Interviewer: The target is a UPAR/Ly6 domain-containing protein from Vespertilionidae: ALRCFKCDLLNATGVCEHGEGSCQAMGSQECFLRKVYEDDRFQYGYQGCRDLCISMFILKPNTLVTIECCHDVSFCNRL

The starting nanobody, numbered sequentially like the target, is: EVQLVESGGGVVQPGGSLRLSCVASRIGYSIRLAAWYRQTPGNQRDWLATINRDGQIQYADSVKGRFTVSRDNAKNTVYLQMNSLRPEDTALYYCRDMLLGYWGQGTLVTVSS

A model of the two together, with the target as the first chain:
Amino acid sequence: ALRCFKCDLLNATGVCEHGEGSCQAMGSQECFLRKVYEDDRFQYGYQGCRDLCISMFILKPNTLVTIECCHDVSFCNRL
Amino acid sequence: EVQLVESGGGVVQPGGSLRLSCVASRIGYSIRLAAWYRQTPGNQRDWLATINRDGQIQYADSVKGRFTVSRDNAKNTVYLQMNSLRPEDTALYYCRDMLLGYWGQGTLVTVSS
């Protein structure tokens, strides 16, 4: 079974401030990681289990938002 | 620590082409979000293109239509194909892992007649 990191708020140092734990990916869910960067510096993120997860990025002059989906190993949604 | 190694730079005449490569040195590591930058003396590094693991790509307007980024995940390699080169493309070209912040040492491209 696929297990993922769960975190409702990763802070800029990569520490989970809220909702730390794990989740089991059910059915077709994947491990999910969303990160927001400002001025090339990581600001905050989220981890969990998601259905219909699509890896993508949005790149603007001062902002990078990434979504990464994975299912190859448990806890693949690490920073 | 991971090292990114760029290669393929050199001297080329205007209108020519070059293909740059970026290889990650560590076994088991792959670049999840790769970017190419370039830098001329006295200036900040300019972003050129970004490609993610699934092949989503964005380009800077200054290079659209002339430069193509690609990757070969089996070889753990990211490429920059540069066509229709101009003297203003002369620069030190860098590969970057945008998620982890790693930079390569750069490979020099000189476009002159």
């Amino acid at each position: 079974a696929l297990r993922c990191f769960k975190c409702d708020l990763l802070n800029a140092t990569g520490v989970c401030e809220h909702g730390e734990g794990s989740c089991q990916a059910m059915g077709s869910q994947e491990c999910f990681l969303r990160k927001v960067y400002e001025d090339d510096r990581f600001q905050y993120g989220y981890q969990g289990c998601r259905d219909l997860c699509i890896s993508m990025f949005i790149l603007k002059p001062n902002t990078l938002v990434t979504i990464e989906c994975c299912h190859d190993v448990s806890f693949c949604n690490r920073l | 620590e991971v090292q990114l190694v760029e290669s393929g730079g050199g001297v080329v005449q205007p209108g020519g082409s070059l293909r740059l490569s970026c290889v990650a040195s560590r076994i088991g590591y792959s670049i999840r979000l790769a970017a190419w930058y370039r830098q001329t003396p006295g200036n900040q590094r300019d972003w050129l293109a970004t490609i993610n693991r699934d092949g989503q790509i964005q380009y800077a307007d200054s290079v659209k239509g002339r430069f193509t980024v690609s990757r070969d995940n089996a070889k753990n390699t990211v490429y920059l194909q540069m066509n229709s080169l101009r003297p203003e493309d002369t620069a030190l070209y860098y590969c970057r892992d945008m998620l982890l912040g790693y930079w390569g040492q750069g490979t020099l491209v000189t476009v002159s007649s």

Designer: Every structure and effect here comes from computational prediction, not measurement.

Interviewer: What do you predict for target engagement if the binder's leucine 100 changes to aspartate?

Designer: Probably weaker engagement than the starting design, which remains our reference. Neither residue at this CDR3 position makes steady contact with the target, so the contacts don't explain the loss.

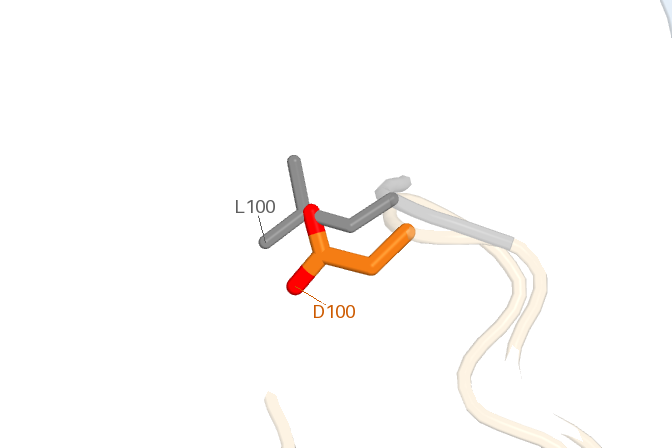
Leucine 100 to aspartate, with the old side chain gray and the new orange; target residues, blue in these close-ups, are too distant to appear here. Dashes in these pictures mark polar contacts in a single prediction; the description keeps to bonds found in a majority of the models.

Interviewer: Does leucine 33 to threonine, in CDR1, improve binding, or is it a liability?

Designer: It's a large predicted liability. The binder's Leu33 rests against target Phe57 and Leu64, and with threonine the binder cannot be placed reliably. A shorter, more polar side chain probably covers that hydrophobic patch poorly.

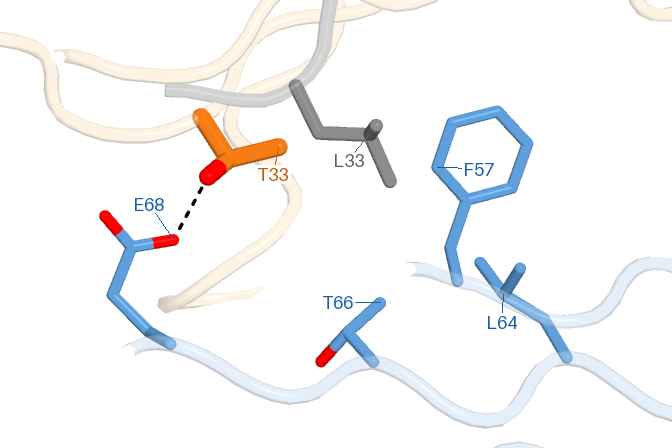
Leucine 33 to threonine, with target Phe57, Leu64, Thr66 and Glu68.

Interviewer: Do glutamine 56 to aspartate and leucine 99 to valine together weaken or strengthen the grip?

Designer: They're predicted to weaken it greatly, leaving no dependable binding arrangement. In the reference, CDR2's Gln56 lies against target Met56 and Phe57 and hydrogen-bonds to the latter's backbone. CDR3's Leu99 touches target Tyr37 and Thr66, its backbone hydrogen-bonding to Tyr37. Both replacements are shorter and may fall short of those partners, but either could be responsible.

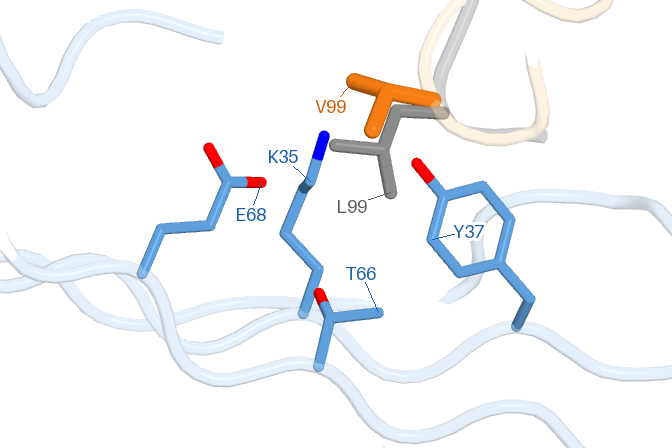
Leucine 99 to valine, overlaid on the earlier design's pose, with target Lys35, Tyr37, Thr66 and Glu68.

Interviewer: What happens to engagement with arginine 32 to lysine and leucine 99 to asparagine?

Designer: It's probably weaker. In CDR1, Lys32 keeps arginine's salt bridge to target Glu68, though not its close packing there. Asn99 keeps the backbone bond and adds hydrogen bonds to target Lys35 and Tyr37, but gives up leucine's nonpolar contacts. The new bonds may not repay the lost packing, though the changes can't be judged separately.

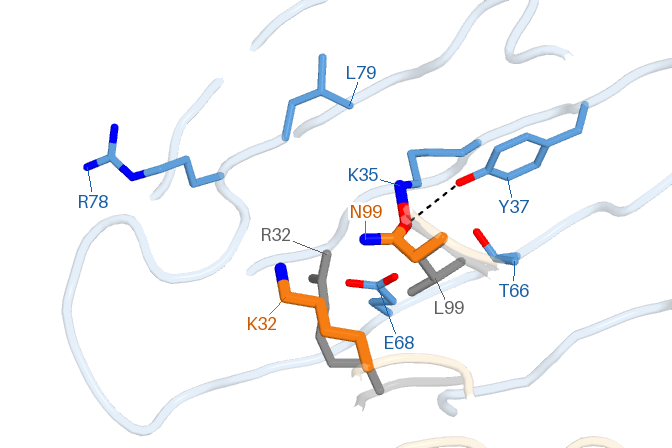
Arginine 32 to lysine and leucine 99 to asparagine, with target Lys35, Tyr37, Thr66, Glu68, Arg78 and Leu79.

Interviewer: Is leucine 33 to isoleucine, with arginine 96 to glutamate, an improvement or a liability?

Designer: A severe liability in the prediction, with no trustworthy placement of the binder. CDR3's Arg96 forms a salt bridge with target Asp40, which glutamate would be expected to repel. Isoleucine stays hydrophobic but branches nearer the backbone, so it may fit target Phe57 and Leu64 differently. Either could account for the drop.

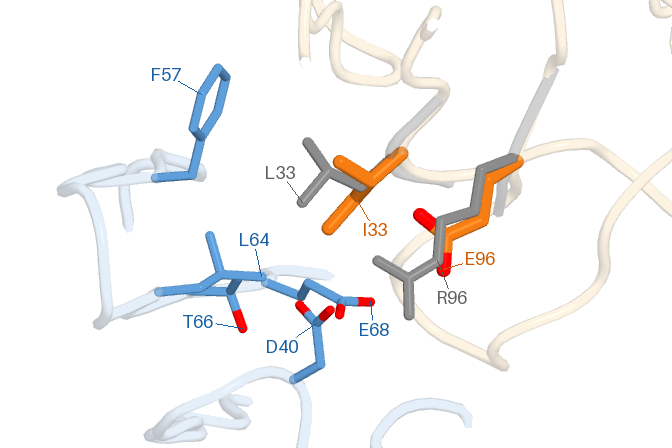
Leucine 33 to isoleucine and arginine 96 to glutamate, overlaid on the earlier design's pose, with target Asp40, Phe57 and Leu64.

Interviewer: Would leucine 99 to tyrosine loosen or tighten the grip?

Designer: It's expected to loosen it. Tyr99 keeps the backbone bond to target Tyr37, reaches Lys35 and Glu68, and hydrogen-bonds to Glu68. The binder's Arg32 also no longer sits close to the like-charged target Lys35. But leucine's packing with Tyr37 and Thr66 is gone, which may matter more than these gains.

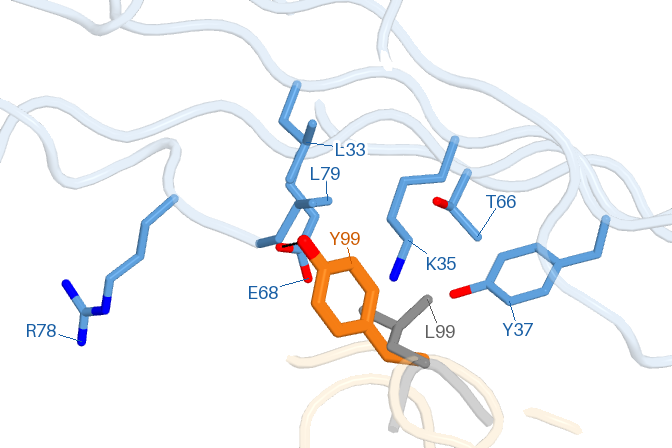
Leucine 99 to tyrosine, with target residues including Lys35, Tyr37, Thr66 and Glu68.

Interviewer: Predict the effect of leucine 33 to tyrosine plus glutamine 58 to phenylalanine.

Designer: Probably much weaker engagement, and the binding geometry becomes uncertain. The binder's Leu33 and CDR2's Gln58 both touch target Phe57 in the reference. Adding bulky rings around it may cause crowding, though this design doesn't show which ring is the trouble.

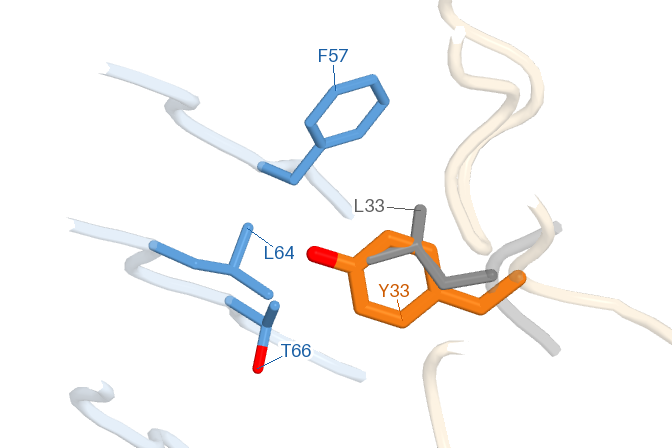
Leucine 33 to tyrosine, overlaid on the earlier design's pose, with target Phe57, Leu64 and Thr66.

Interviewer: Do arginine 53 to isoleucine and leucine 99 to methionine help or hurt binding?

Designer: They're predicted to hurt. CDR2's Arg53 only grazes target Cys69, and isoleucine makes no lasting contact. Met99 keeps the backbone bond but exchanges packing with target Tyr37 and Thr66 for Glu68, while the binder's Arg32 again avoids Lys35. Asparagine and tyrosine also lost Thr66, so that contact may be valuable, though the change at 53 could contribute here.

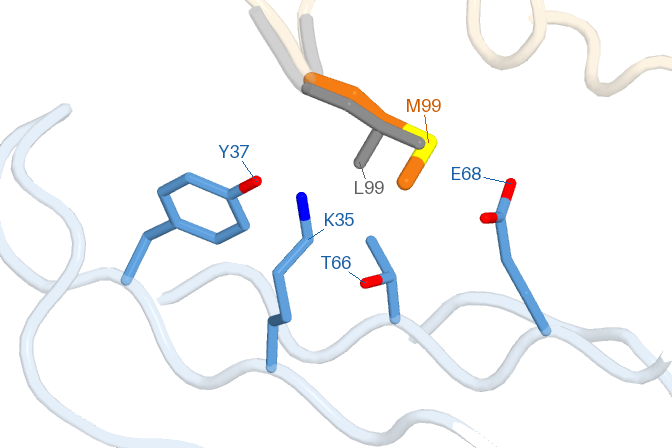
Leucine 99 to methionine, with target Lys35, Tyr37, Thr66 and Glu68.

Interviewer: How does the grip respond to leucine 33 to glutamine with threonine 50 to arginine?

Designer: The modelled grip is far weaker, with no convincing docked arrangement. CDR2's Thr50, like the binder's Leu33, sits against target Phe57. A polar amide and a long charged side chain both seem poor partners for that hydrophobic surface, and their effects can't be separated.

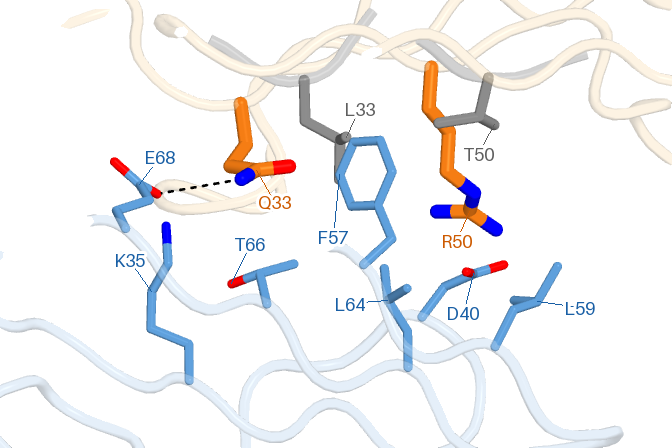
Leucine 33 to glutamine and threonine 50 to arginine, with target residues including Phe57, Leu59 and Leu64.

Interviewer: What consequence do you expect from leucine 99 to isoleucine?

Designer: Probably stronger engagement, so this becomes the reference. Ile99 keeps the backbone bond to target Tyr37 and the contact with Thr66, while trading Tyr37 packing for Glu68. Elsewhere, the binder's Arg32 leaves the vicinity of target Lys35 and hydrogen-bonds to the backbone of Arg78, and the binder's Gln58 bonds to the backbone of target Leu59. The branched shape seems to seat the whole binder better.

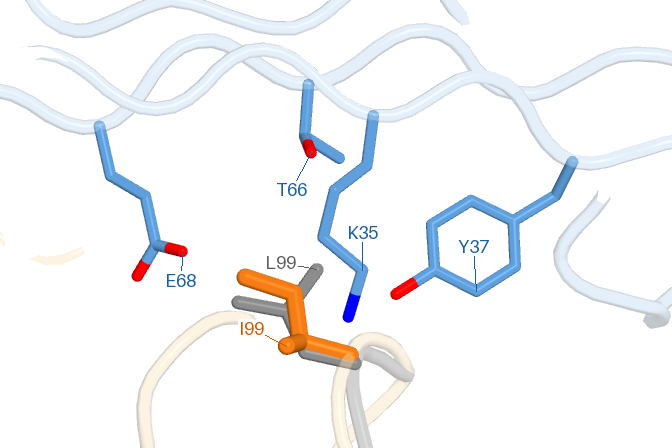
Leucine 99 to isoleucine, with target Lys35, Tyr37, Thr66 and Glu68.

Interviewer: Do aspartate 54 to serine and glycine 101 to asparagine improve binding, or are they a liability?

Designer: They improve predicted binding, and both join Ile99 in the reference. CDR2's Asp54 hydrogen-bonds to target Ser55, whereas serine just brushes it. Position 101, in CDR3, has no steady target contact either way. The contacts don't explain the gain, and neither change can claim it alone.

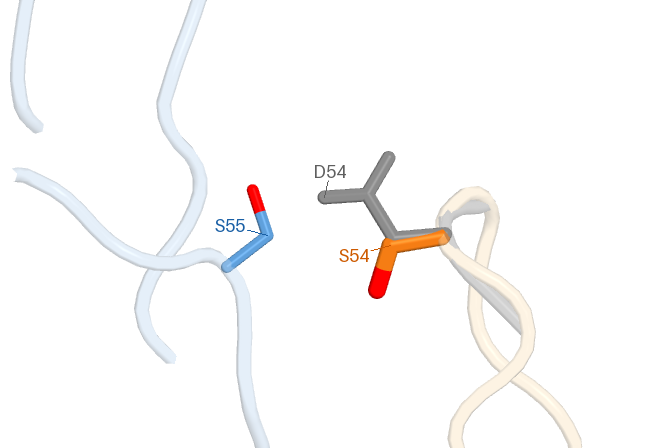
Aspartate 54 to serine, with target Ser55.

Interviewer: Does pairing arginine 32 to lysine with leucine 33 to isoleucine weaken or strengthen the hold?

Designer: It's predicted to weaken it sharply, and the binder has no reliable position. The reference's Arg32 now links target Glu68 with the backbones of Arg78 and Leu79, while its Leu33 covers target Phe57 and Leu64. Both changes look conservative, but preserving charge and hydrophobicity may not be enough where shape matters.

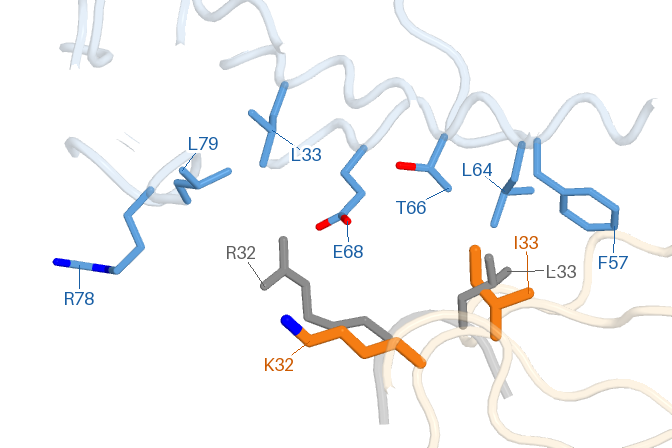
Arginine 32 to lysine and leucine 33 to isoleucine, with target residues including Phe57, Leu64, Glu68, Arg78 and Leu79.

Interviewer: What's the prediction for isoleucine 99 to leucine with leucine 100 to phenylalanine?

Designer: Probably weaker engagement. Leu99 resumes packing with target Tyr37 in place of Glu68. The binder's Arg32 is again near target Lys35, and its Gln58 loses the bond to target Leu59. Phe100, like leucine, only skims target Leu79. This largely reverses isoleucine's gains, which points toward position 99 without clearing phenylalanine.

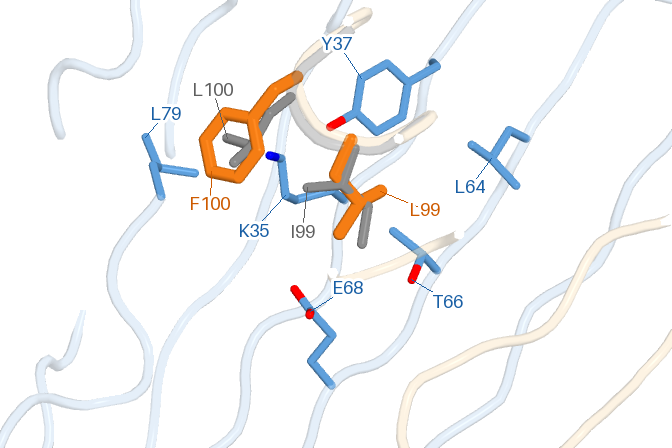
Isoleucine 99 to leucine and leucine 100 to phenylalanine, with target residues including Tyr37, Thr66, Glu68 and Leu79.

Interviewer: Are arginine 96 to leucine and leucine 100 to proline a benefit or a liability?

Designer: A major predicted liability, leaving the bound arrangement unresolved. Leucine cannot replace Arg96's salt bridge to target Asp40. The binder's Leu100 hardly meets the target, but proline restricts the backbone and could distort CDR3 beside Ile99. Both explanations are plausible.

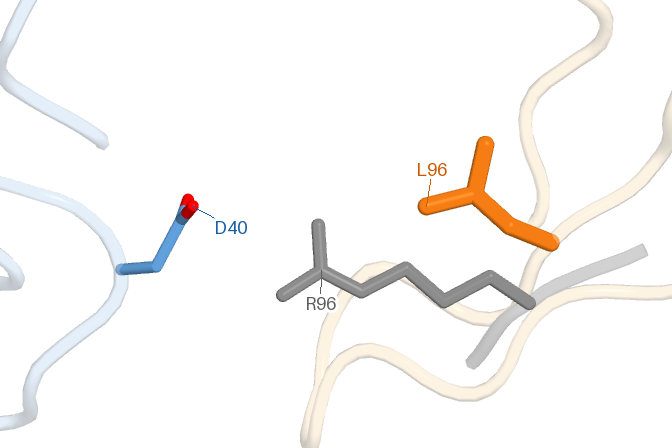
Arginine 96 to leucine, with target Asp40.

Interviewer: Would serine 54 to aspartate and isoleucine 99 to leucine loosen or tighten the hold?

Designer: They're expected to loosen it greatly. Asp54 only grazes target Ser55, without its earlier hydrogen bond, and Leu99 again trades target Glu68 for Tyr37. The binder's Arg32 gains packing with Glu68, but its Gln56 loses both packing and hydrogen bond with target Phe57, and its Gln58 loses the bond to target Leu59. CDR2's hold seems to slip, and keeping Asn101 doesn't compensate.

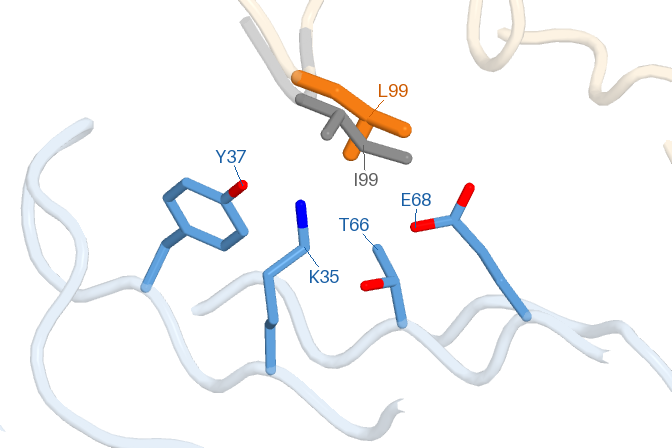
Isoleucine 99 to leucine, with target Lys35, Tyr37, Thr66 and Glu68.

Interviewer: Predict what alanine 34 to glycine does to engagement.

Designer: It probably strengthens it, and Gly34 is carried into the reference. Neither residue at this CDR1 position contacts the target steadily, so the contacts offer no explanation. Removing the methyl group might let the binder's neighboring Arg32 and Leu33 settle better, but that is conjecture.

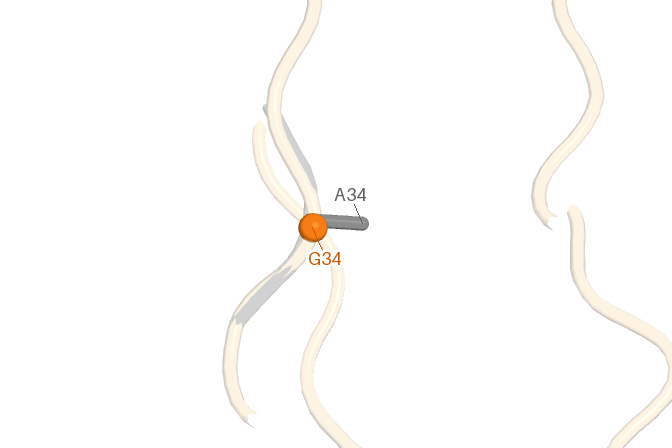
Alanine 34 to glycine, with no target residue near enough to draw.

Interviewer: Does arginine 32 to tyrosine with threonine 50 to isoleucine improve binding or impair it?

Designer: It heavily impairs predicted binding, and no credible placement emerges. Tyrosine lacks the charge for Arg32's salt bridge with target Glu68 and is unlikely to reproduce its bonds to the Arg78 and Leu79 backbones. Isoleucine also adds bulk where Thr50 meets target Phe57, so the cause may be shared.

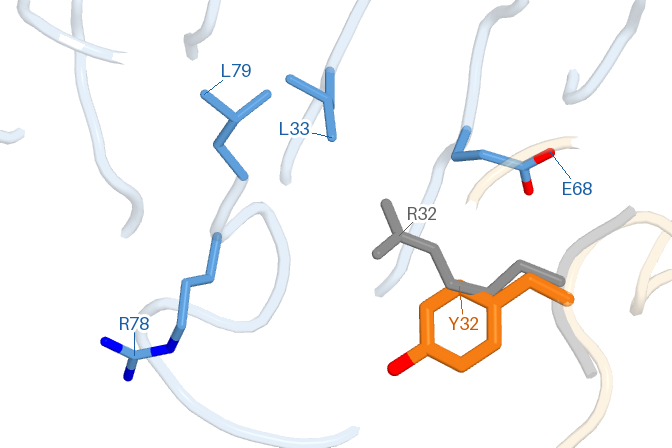
Arginine 32 to tyrosine, with target Leu33, Glu68, Arg78 and Leu79.

Interviewer: Does arginine 32 to lysine on its own weaken or strengthen the grip?

Designer: It weakens the computed grip greatly. Here Lys32 holds no steady target contact. The binder's Ile99 gains packing with target Tyr37 but loses its backbone bond there, while the binder's Gln58 loses its bond to target Leu59 and its Met98 leaves target Leu64. Lysine could reach Glu68 in an earlier design, so arginine's advantage is probably its broad guanidinium group, which can bond to several partners at once.

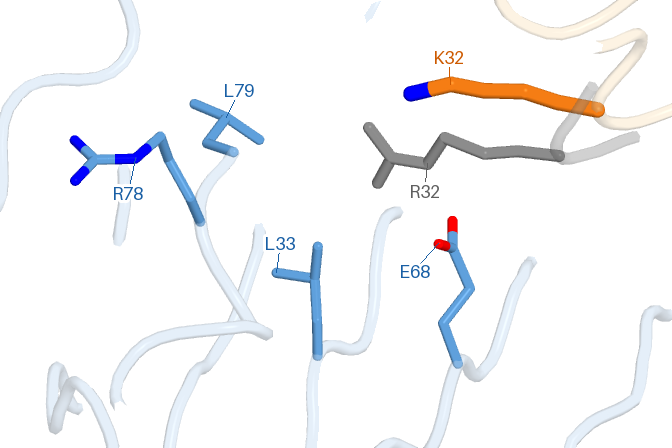
Arginine 32 to lysine, with target Leu33, Glu68, Arg78 and Leu79.

Interviewer: What do you expect from glutamine 58 to tyrosine?

Designer: Probably much weaker engagement. Tyr58 spreads across target Phe57, Ile58 and Leu59, but glutamine's hydrogen bond to the Leu59 backbone disappears, as does the contact between the binder's Met98 and Leu59. The ring seems to gain surface at the expense of better-fitting interactions.

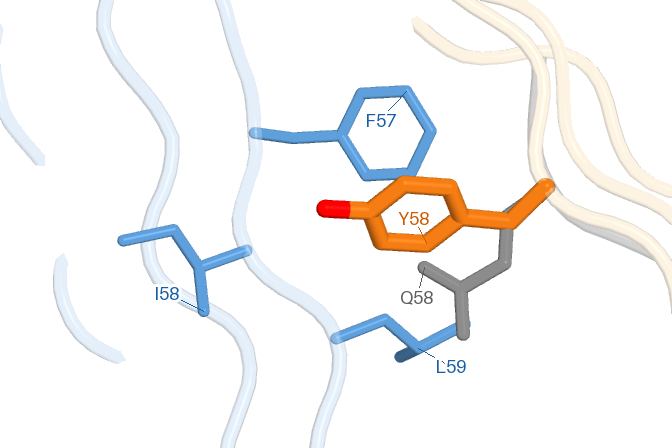
Glutamine 58 to tyrosine, with target Phe57, Ile58 and Leu59.

Interviewer: Which design comes out best overall?

Designer: The one combining leucine 99 to isoleucine, aspartate 54 to serine, glycine 101 to asparagine and alanine 34 to glycine. It's predicted to bind far better than the start, with a confidently modelled interface.

Its sequence is: EVQLVESGGGVVQPGGSLRLSCVASRIGYSIRLGAWYRQTPGNQRDWLATINRSGQIQYADSVKGRFTVSRDNAKNTVYLQMNSLRPEDTALYYCRDMILNYWGQGTLVTVSS

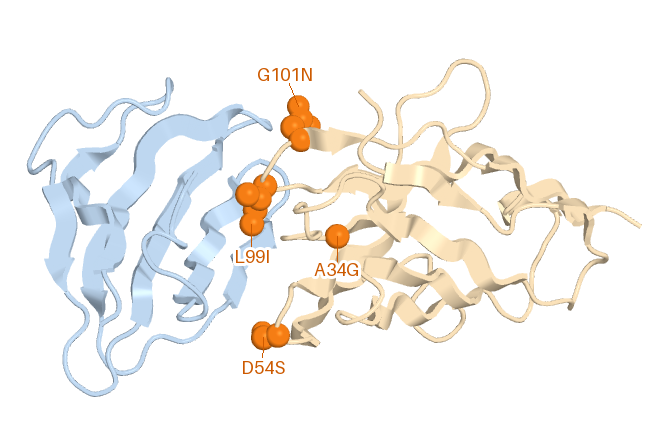
The final complex, with the target pale blue, the binder pale orange and side chains that differ from the start as orange spheres.

Interviewer: What does this target want from a binder?

Designer: The predictions favor close-fitting cover for the target's hydrophobic strand residues Phe57, Leu59 and Leu64. The binder supplies Leu33, Met98 and framework Trp47, with Thr50 and Asn52 beside Phe57. Its Gln56 and Gln58 add hydrogen bonds to the target's backbone.

They favor arginine at binder position 32, linking target Glu68 to the Arg78 and Leu79 backbones, and at 96, facing target Asp40, although 96 only ever changes alongside another position. At 99 they prefer isoleucine, against target Thr66 and Glu68 with its backbone bonded to Tyr37. Gly34 and the pair Ser54 and Asn101 are favored for reasons the contacts don't reveal.

They argue against replacing the binder's Leu33, substituting lysine for Arg32, putting aromatic rings at 58 or aspartate at 100, and giving up position 99's contact with target Thr66 in exchange for extra hydrogen bonds.